# Reading an antibody interface on a cupin protein

The starting design is an antibody Fv modelled against a cupin domain-containing protein from Phycisphaerae.

Target sequence: MGTPLLDGTRPELVELLATCPIVAGATVSRALLNTPDGRVIVFAMDAGQEMSEHRAPFMASVQVLDGRLSFGVDGKDREMRANDWLIMPPNAPHRLLAIEPTRFVLTLFKRGS

Starting design: VH: QVQLQESGPGLVKPSETLSLTCTVSGFSIRNSLWSWIRQPPGKGLEWIGYIQYGKSPNFHSPLKSRVTISVDTSKNQFSLKLSSVTAADTAVYYCAKIVGIWTFGSGVEYVFDYWGQGTLVTVSS VL: DIQMTQSPSSLSASVGDRVTITCRASENINGLLAWYQQKQGKAPKLLLYAVDYLEDGVPSRFSGSGSGTDYTLTISSLQPEDFATYFCQHYQNNVFTFGQGTKLEIK

Computed backbone of the complex, before any changes:
């Protein structure tokens, strides 16, 4: 993952779809923010791309920006479309399949230990 | 419950091919990364390689020329072939599931969350 | 490839002791380190990941710490079931690397 686009020290406006264009046959990402308070990543997955099982020791959310995403969590696959927002508790295993070319935002919420 | 079970011959002759299969239950082989790891008797763990369905595998460099890993989604299995074996290839062989861990650090951590019981393969004349 | 060096290679301890095992990486690994426990005759079991996060079902007497190149696994009060070999592990650039292992024996 590359250097975050934002450092969080000042107000900044970003057009999310412009940050991470679809690349044919690939899954790519752009780190937007990575601070002690949280992490925000934009993903672009071409149709048919899959992300193997992942989990986090903290709460996380996924928001689909455009396209269609099959999101597997808690043994259920759900189809997500633009503006669908899903919250996951800590340690929830999840996996993804892009049904169409899809972009989404992953946000990780840091908790005090 | 996710379970992994290794199977294959326990004895292989020198110069032949070691061949093992890992059967996965309680989880779809398409949804994770899958690894082979070995442990020579009385020694530490040596990673062999991993595979994701539909992608080229990755191998431990010294073994790369002798190793093949493949996936059979219809049987929910993945397999290991190691050619031209010698006594140095005698080990307990494990299959394992890989999960990605999102961190606040600089990247994604990959770890082995489920392991098979292991199967001893002895290379002997 | 990154080298992972554990110390000590083995140690003996009594039930109730505080035990510390170290893992040193040949370069900064930025906290991307996991620990495994392997009881004799059994497969390894994931204990900790991301330095100090416990896998589900792992007792709270296990903890981890460290940064950069130097990491530790601590058992705060050793129990009889903790006799095992312990391995650290890192992943980078499509390569998994294990430490050589630390064997923990009871006195």
């Amino acid at each position: 993952m590359g250097t975050p686009l934002l450092d969080g020290t000042r107000p900044e406006l970003v057009e999310l779809l412009a940050t991470c264009p679809i690349v044919a046959g690939a899954t790519v990402s752009r780190a937007l923010l990575n601070t002690p308070d949280g992490r925000v990543i934009v993903f672009a997955m071409d149709a048919g791309q899959e992300m193997s099982e992942h989990r986090a020791p903290f709460m996380a959310s996924v928001q689909v920006l455009d396209g269609r995403l099959s999101f597997g969590v808690d043994g259920k696959d759900r189809e997500m479309r633009a503006n669908d927002w899903l919250i996951m508790p800590p340690n929830a295993p999840h996996r993804l399949l892009a049904i169409e070319p899809t972009r989404f935002v992953l946000t990780l919420f840091k908790r005090g230990s | 419950q996710v379970q992994l079970q290794e199977s294959g011959p326990g004895l292989v002759k020198p110069s032949e091919t070691l061949s093992l299969t890992c059967t996965v239950s309680g989880f779809s082989i398409r949804n994770s990364l899958w690894s082979w790891i070995r442990q020579p008797p009385g020694k530490g763990l040596e990673w062999i390689g991993y595979i994701q369905y539909g992608k080229s595998p990755n191998f431990h460099s010294p073994l790369k020329s002798r190793v093949t890993i493949s996936v059979d989604t219809s049987k929910n299995q993945f397999s290991l072939k190691l050619s031209s074996v010698t006594a140095a290839d005698t080990a307990v062989y494990y299959c394992a599931k890989i999960v990605g861990i999102w961190t606040f650090g600089s990247g994604v951590e990959y770890v082995f969350d489920y392991w098979g019981q292991g199967t001893l393969v002895t290379v002997s004349s | 490839d990154i080298q992972m060096t554990q110390s000590p290679s083995s140690l003996s301890a009594s039930v109730g002791d505080r035990v510390t095992i170290t893992c040193r990486a040949s370069e900064n690994i930025n906290g991307l380190l996991a620990w495994y426990q392997q009881k004799q005759g059994k497969a390894p079991k994931l204990l900790l990941y991301a330095v100090d996060y416990l896998e589900d079902g792992v007792p709270s007497r296990f903890s981890g710490s460290g940064s950069g190149t130097d990491y530790t696994l601590t058992i705060s009060s050793l129990q009889p079931e903790d006799f095992a070999t312990y391995f650290c592990q890192h992943y980078q650039n499509n390569v998994f690397t294990f430490g050589q292992g630390t064997k923990l024996e009871i006195k």

Binder residues carry H: (heavy chain) or L: (light chain), target residues have no prefix, and numbering runs sequentially along each chain. All structures and binding outcomes here are computed predictions, not measurements.

CDR-H3 makes most of the contacts. Its backbone hydrogen-bonds to Glu53 and Arg55, while H:Trp102 and H:Phe104 rest against partly hydrophobic surfaces. CDR-H1 lies by Ser52, Glu53 and Arg95, and the light chain covers Pro57. Salt bridges join H:Lys97 to Glu53 and L:Glu55 to Arg55.

Each variant is built on the best design so far, the baseline, and compared with it.

## CDR-H3 and its neighbours

The first variant changes H:glycine 107, which grazes Arg39, to phenylalanine. The modelled interaction gets weaker. The ring reaches Met1 and the H:Ser106 backbone bonds to Arg39, but these gains may not repay the loss of glycine's flexibility.

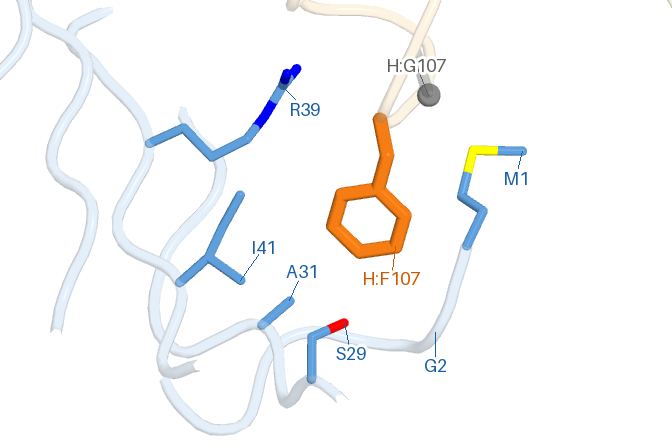
H:glycine 107 to phenylalanine near Met1 and Arg39, with the old side chain gray, the new one orange and target residues blue. Only one of the repeated predictions is pictured each time, with dashes for its possible hydrogen bonds; the discussion ignores those that don't recur across predictions.

Next come H:tryptophan 102 to valine and L:tyrosine 49 to threonine. The tryptophan nestles among Phe43, Met51, His54, Ala56, Leu106 and Leu108 and hydrogen-bonds to His94; the tyrosine rests on Pro57 and bonds to Asn91. Predicted binding falls sharply, and the antibody cannot be placed reliably. Valine probably leaves the tryptophan's pocket underfilled, though neither mutation is tested alone.

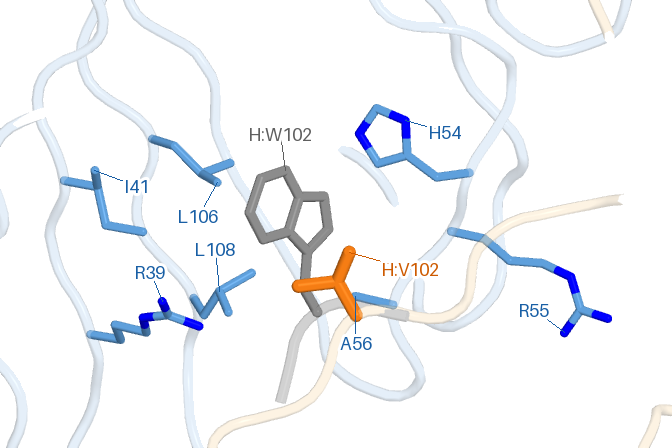
H:tryptophan 102 to valine, with His54, Ala56, Leu106 and Leu108.

Another pair changes H:leucine 33, which lies against Ser52, to tyrosine, and H:glycine 100, whose backbone bonds to Glu53 and Arg55, to proline. This is predicted to be severely damaging. No dependable structure emerges. Proline lacks an amide hydrogen and could break the backbone pairing, but the bulky tyrosine may also be responsible.

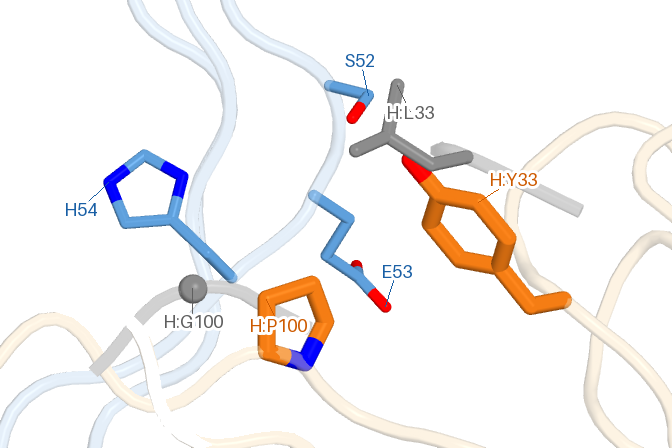
H:glycine 100 to proline and H:leucine 33 to tyrosine, beside Ser52, Glu53 and His54.

## The light chain at Pro57

L:tyrosine 49 to phenylalanine removes the hydroxyl facing Asn91. It comes with H:serine 32 to threonine, at a position that brushes Ser52 and Glu53. Predicted binding is about unchanged, and the baseline stays. Threonine sits much as serine does and the ring still covers Pro57. The Asn91 bond and H:Leu33's packing on Ser52 disappear, while the H:Gly105 backbone bonds to Arg39. The hydroxyl appears dispensable.

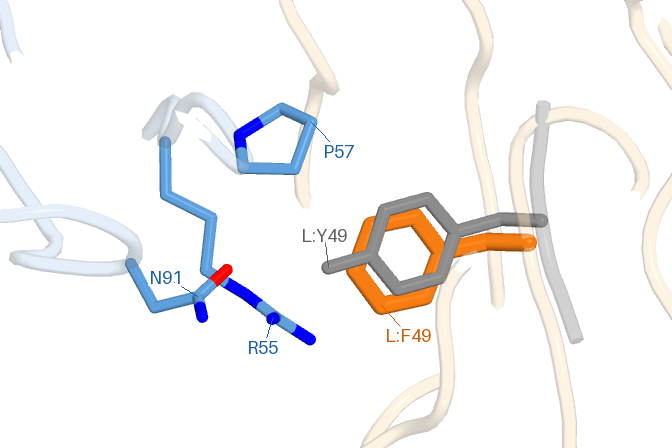
L:tyrosine 49 to phenylalanine, with Arg55, Pro57 and Asn91.

Mutating L:tyrosine 49 to arginine replaces the same partner of Pro57 and Asn91. This variant is predicted to bind far more weakly. Without a trustworthy pose the cause is uncertain, but repulsion from nearby Arg55 is plausible.

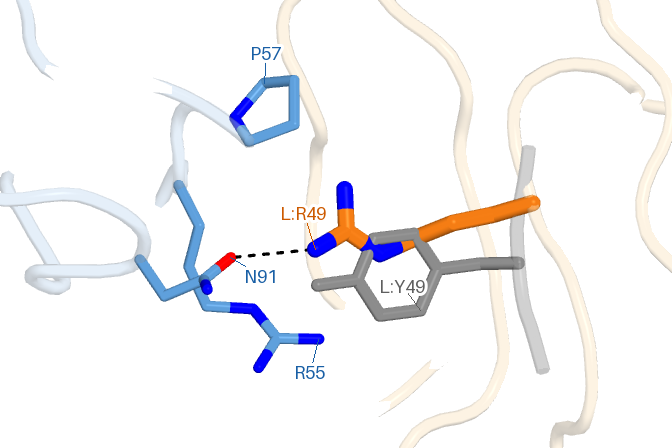
L:tyrosine 49 to arginine, with Arg55, Pro57 and Asn91.

## The heavy-chain loops around Arg39, Arg95 and Arg55

H:serine 106, which has no lasting target contact, is changed to proline. The mutation is predicted to boost binding and joins the baseline. Proline only brushes Arg39, but the adjacent H:Gly105 backbone now bonds to that residue. The rigid ring may hold the loop in a suitable shape.

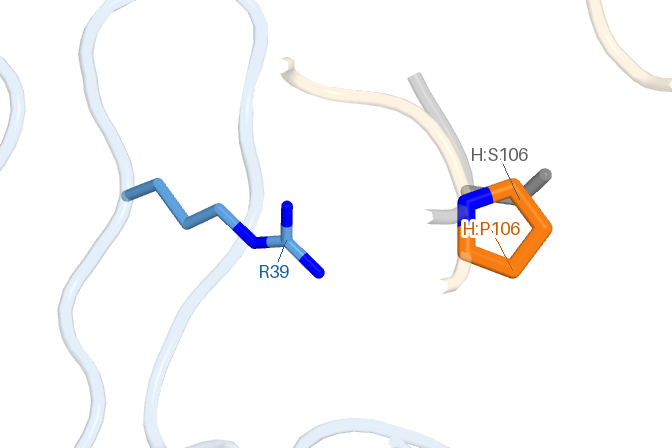
H:serine 106 to proline, beside Arg39.

The next variant combines H:asparagine 31 to tyrosine with H:tyrosine 53 to histidine. The asparagine lies against Arg95 and pairs backbones with Glu53; H:Tyr53 has no stable partner. The modelled interaction gets stronger, and both mutations are kept. Neither position changes partners, so the contacts leave the gain unexplained. An aromatic ring might suit Arg95, but either mutation could be responsible.

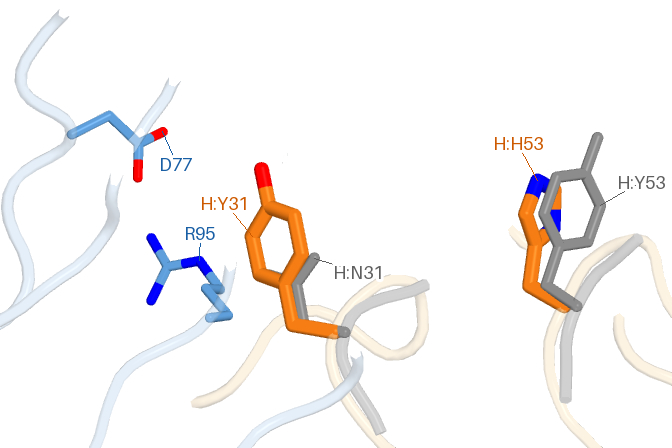
H:asparagine 31 to tyrosine and H:tyrosine 53 to histidine, with Asp77 and Arg95.

H:valine 99, lying along Glu53, His54 and Arg55, is mutated to isoleucine. This is predicted to be tolerated without benefit and is not kept. The same contacts persist and H:Tyr110 engages His54, suggesting room for an extra carbon but little need for it.

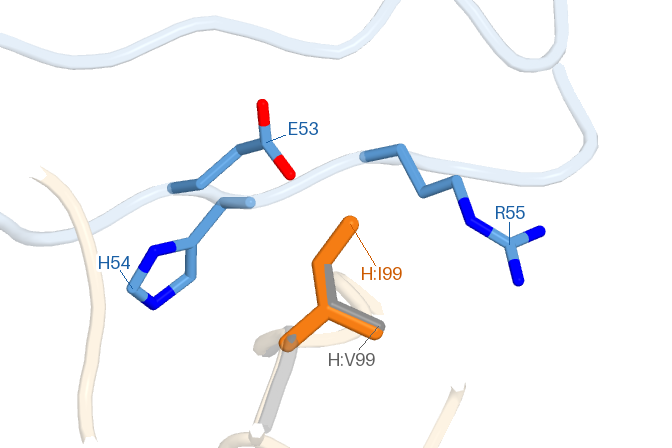
H:valine 99 to isoleucine, against Glu53, His54 and Arg55.

H:isoleucine 101 to leucine reshapes a side chain resting on Arg55. It is predicted to diminish binding. Leucine still meets Arg55, so the contacts offer no explanation; isoleucine's branching near the backbone may better support the extended loop.

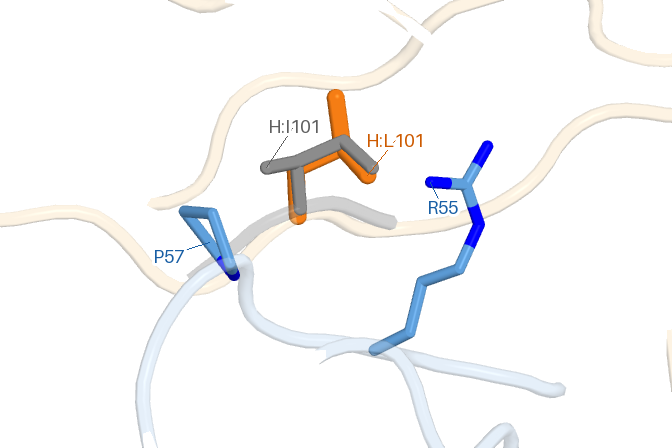
H:isoleucine 101 to leucine, with Arg55 and Pro57.

H:glycine 107, now just within reach of Met1, is changed to tryptophan. The variant is predicted to bind more weakly. Like phenylalanine, tryptophan settles against Met1, which suggests that contact with the target's terminus does not offset putting bulk into this turn.

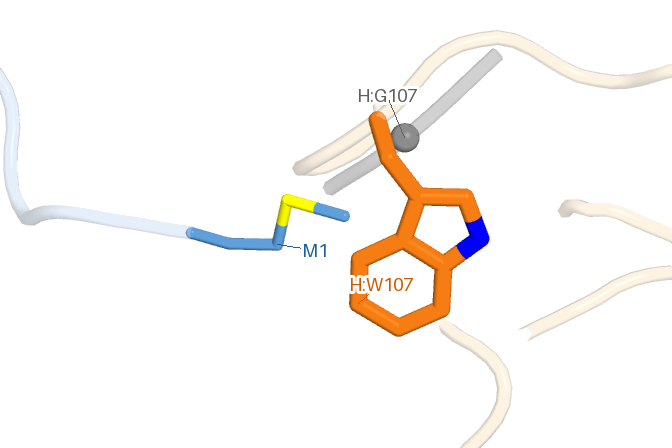
H:glycine 107 to tryptophan, beside Met1.

H:phenylalanine 104 to methionine alters a residue that contacts Gly38, Arg39, Phe58, Leu108 and Lys110 and bonds to Asn34 through its backbone. Computed binding holds steady, and phenylalanine stays. Methionine preserves all these contacts, so hydrophobic bulk seems to matter more than aromaticity.

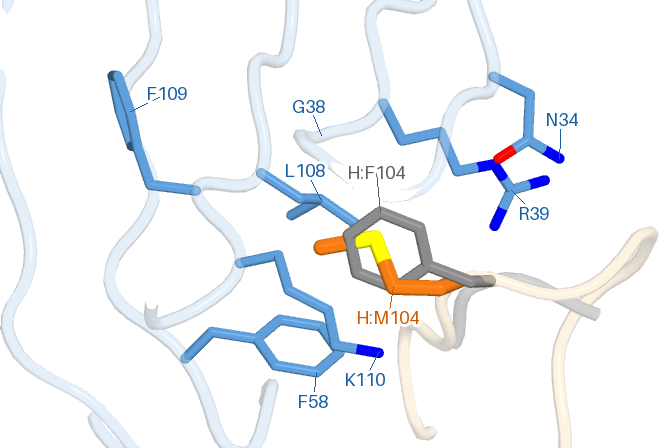
H:phenylalanine 104 to methionine, among Asn34, Arg39, Phe58, Leu108 and Lys110.

## CDR-H2 at Glu50

H:glutamine 52, in faint contact with Glu50 and Ser52, is mutated to phenylalanine. The change is predicted to strengthen binding and enters the baseline. The ring presses against both residues, and H:His53 gains a hydrogen bond to Glu50. A broad, rigid side chain may cover this surface better while positioning its neighbour.

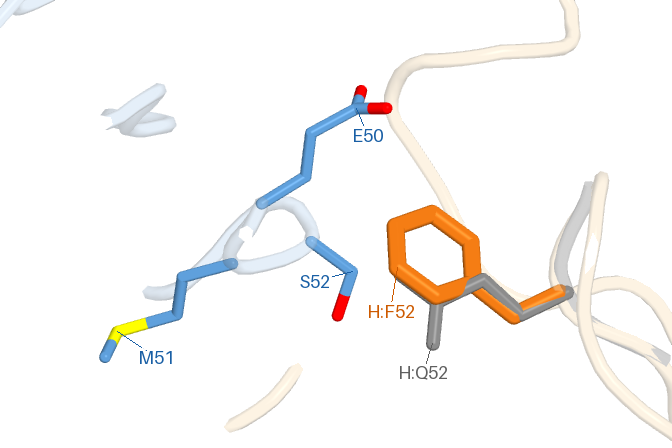
H:glutamine 52 to phenylalanine, with Glu50, Met51 and Ser52.

## The polar rim

L:tyrosine 49 to glutamine swaps the ring contacting Pro57 and Asn91 for a neutral amide. Predicted binding hardly moves, and tyrosine is retained. Glutamine only skims Arg55, Pro57 and Asn91. Even the ring therefore seems optional, which points to arginine's charge or length as its problem.

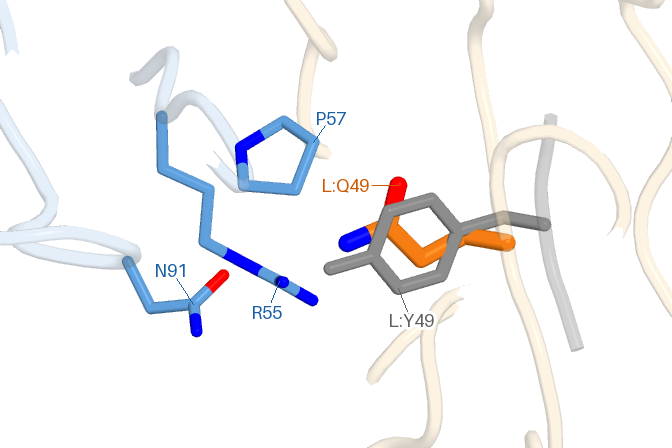
L:tyrosine 49 to glutamine, with Arg55, Pro57 and Asn91.

H:aspartate 113 to glutamine removes a negative charge close to Glu53. The predicted effect is neutral, so the baseline stands. Glutamine lightly touches Glu53 and Arg55. Perhaps H:Lys97 already offsets the repulsion between the acids.

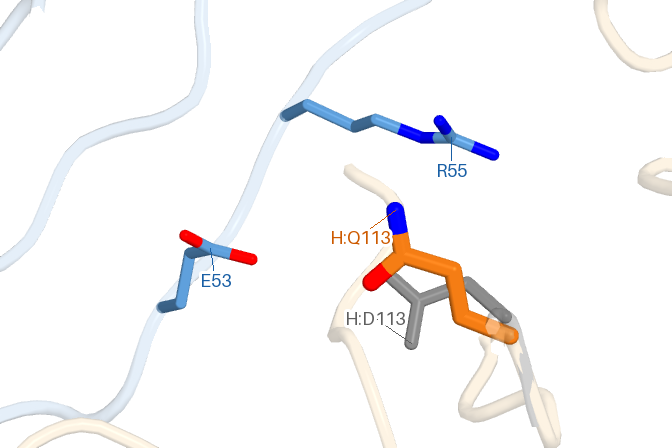
H:aspartate 113 to glutamine, near Glu53 and Arg55.

H:serine 32, at the fringe of Ser52 and Glu53, is changed to aspartate. This is predicted to weaken binding. The carboxylate sits near Glu53, H:Phe27 loses its contact with that residue, and the bond from H:His53 to Glu50 disappears. Charge repulsion likely unsettles these loops.

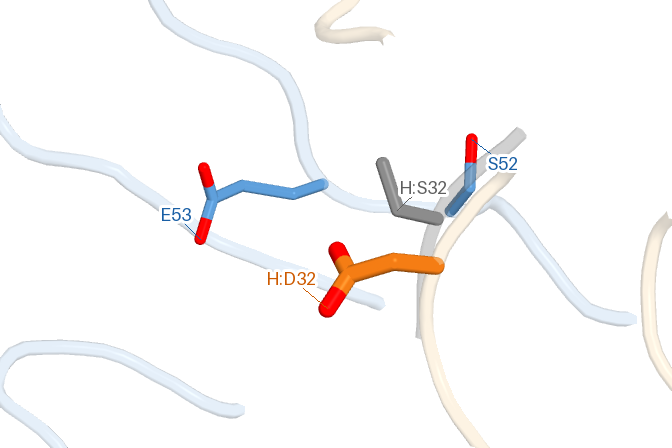
H:serine 32 to aspartate, beside Ser52 and Glu53.

H:glycine 105, whose backbone bonds to Arg39, is mutated to arginine. The modelled interaction is about as strong as before, and the mutation is not kept. That bond survives, H:Gly107 also bonds to Arg39, and H:Thr103 meets Pro57. H:Trp102 gains Ile41 but loses Met51, Ala56 and its His94 bond, so gains and losses may cancel.

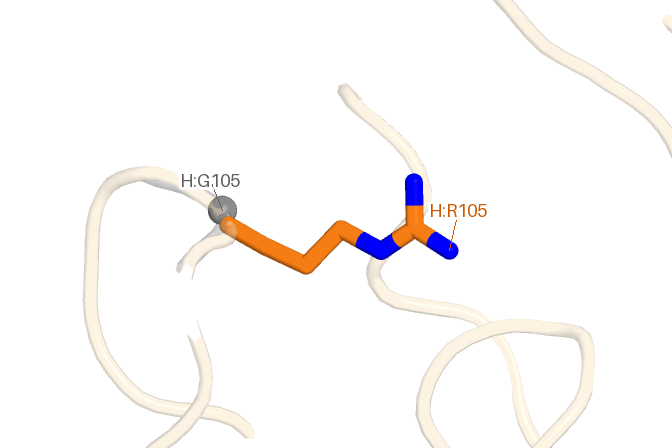
H:glycine 105 to arginine, with no target residue near enough to draw.

## The whole interface

The best design carries four heavy-chain mutations: H:serine 106 to proline, H:asparagine 31 to tyrosine, H:tyrosine 53 to histidine and H:glutamine 52 to phenylalanine. It is predicted to bind far more tightly than the start. Its confidently modelled interface also includes a salt bridge from H:Arg30 to Glu50.

Final design: VH: QVQLQESGPGLVKPSETLSLTCTVSGFSIRYSLWSWIRQPPGKGLEWIGYIFHGKSPNFHSPLKSRVTISVDTSKNQFSLKLSSVTAADTAVYYCAKIVGIWTFGPGVEYVFDYWGQGTLVTVSS VL: DIQMTQSPSSLSASVGDRVTITCRASENINGLLAWYQQKQGKAPKLLLYAVDYLEDGVPSRFSGSGSGTDYTLTISSLQPEDFATYFCQHYQNNVFTFGQGTKLEIK

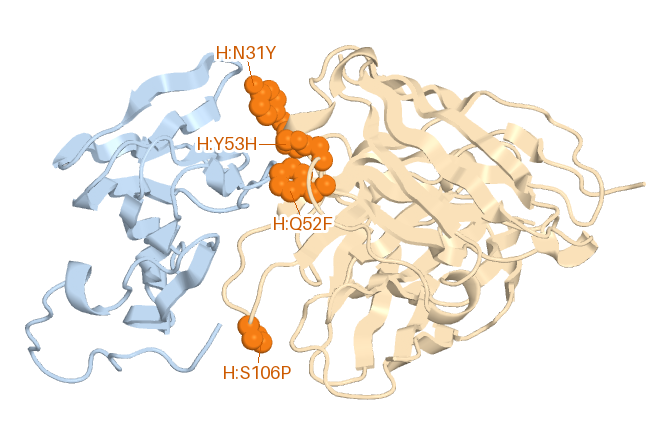
The final complex, with the target pale blue, the binder pale orange and side chains that differ from the start as orange spheres.

The predictions favor a binder anchored by CDR-H3, with its backbone paired to Glu53 and Arg55, isoleucine at H:101 and a large hydrophobic side chain at H:104. H:Gly100 and the pocket-filling H:Trp102 look important too, although each is changed only alongside another mutation. Around this core, they favor proline at H:106, phenylalanine at H:52 against Glu50 and Ser52, and H:Tyr31 together with H:His53. L:49 accepts tyrosine, phenylalanine or glutamine. They disfavor arginine at L:49 near Arg55, aspartate at H:32 near Glu53, and large aromatic rings in place of H:Gly107.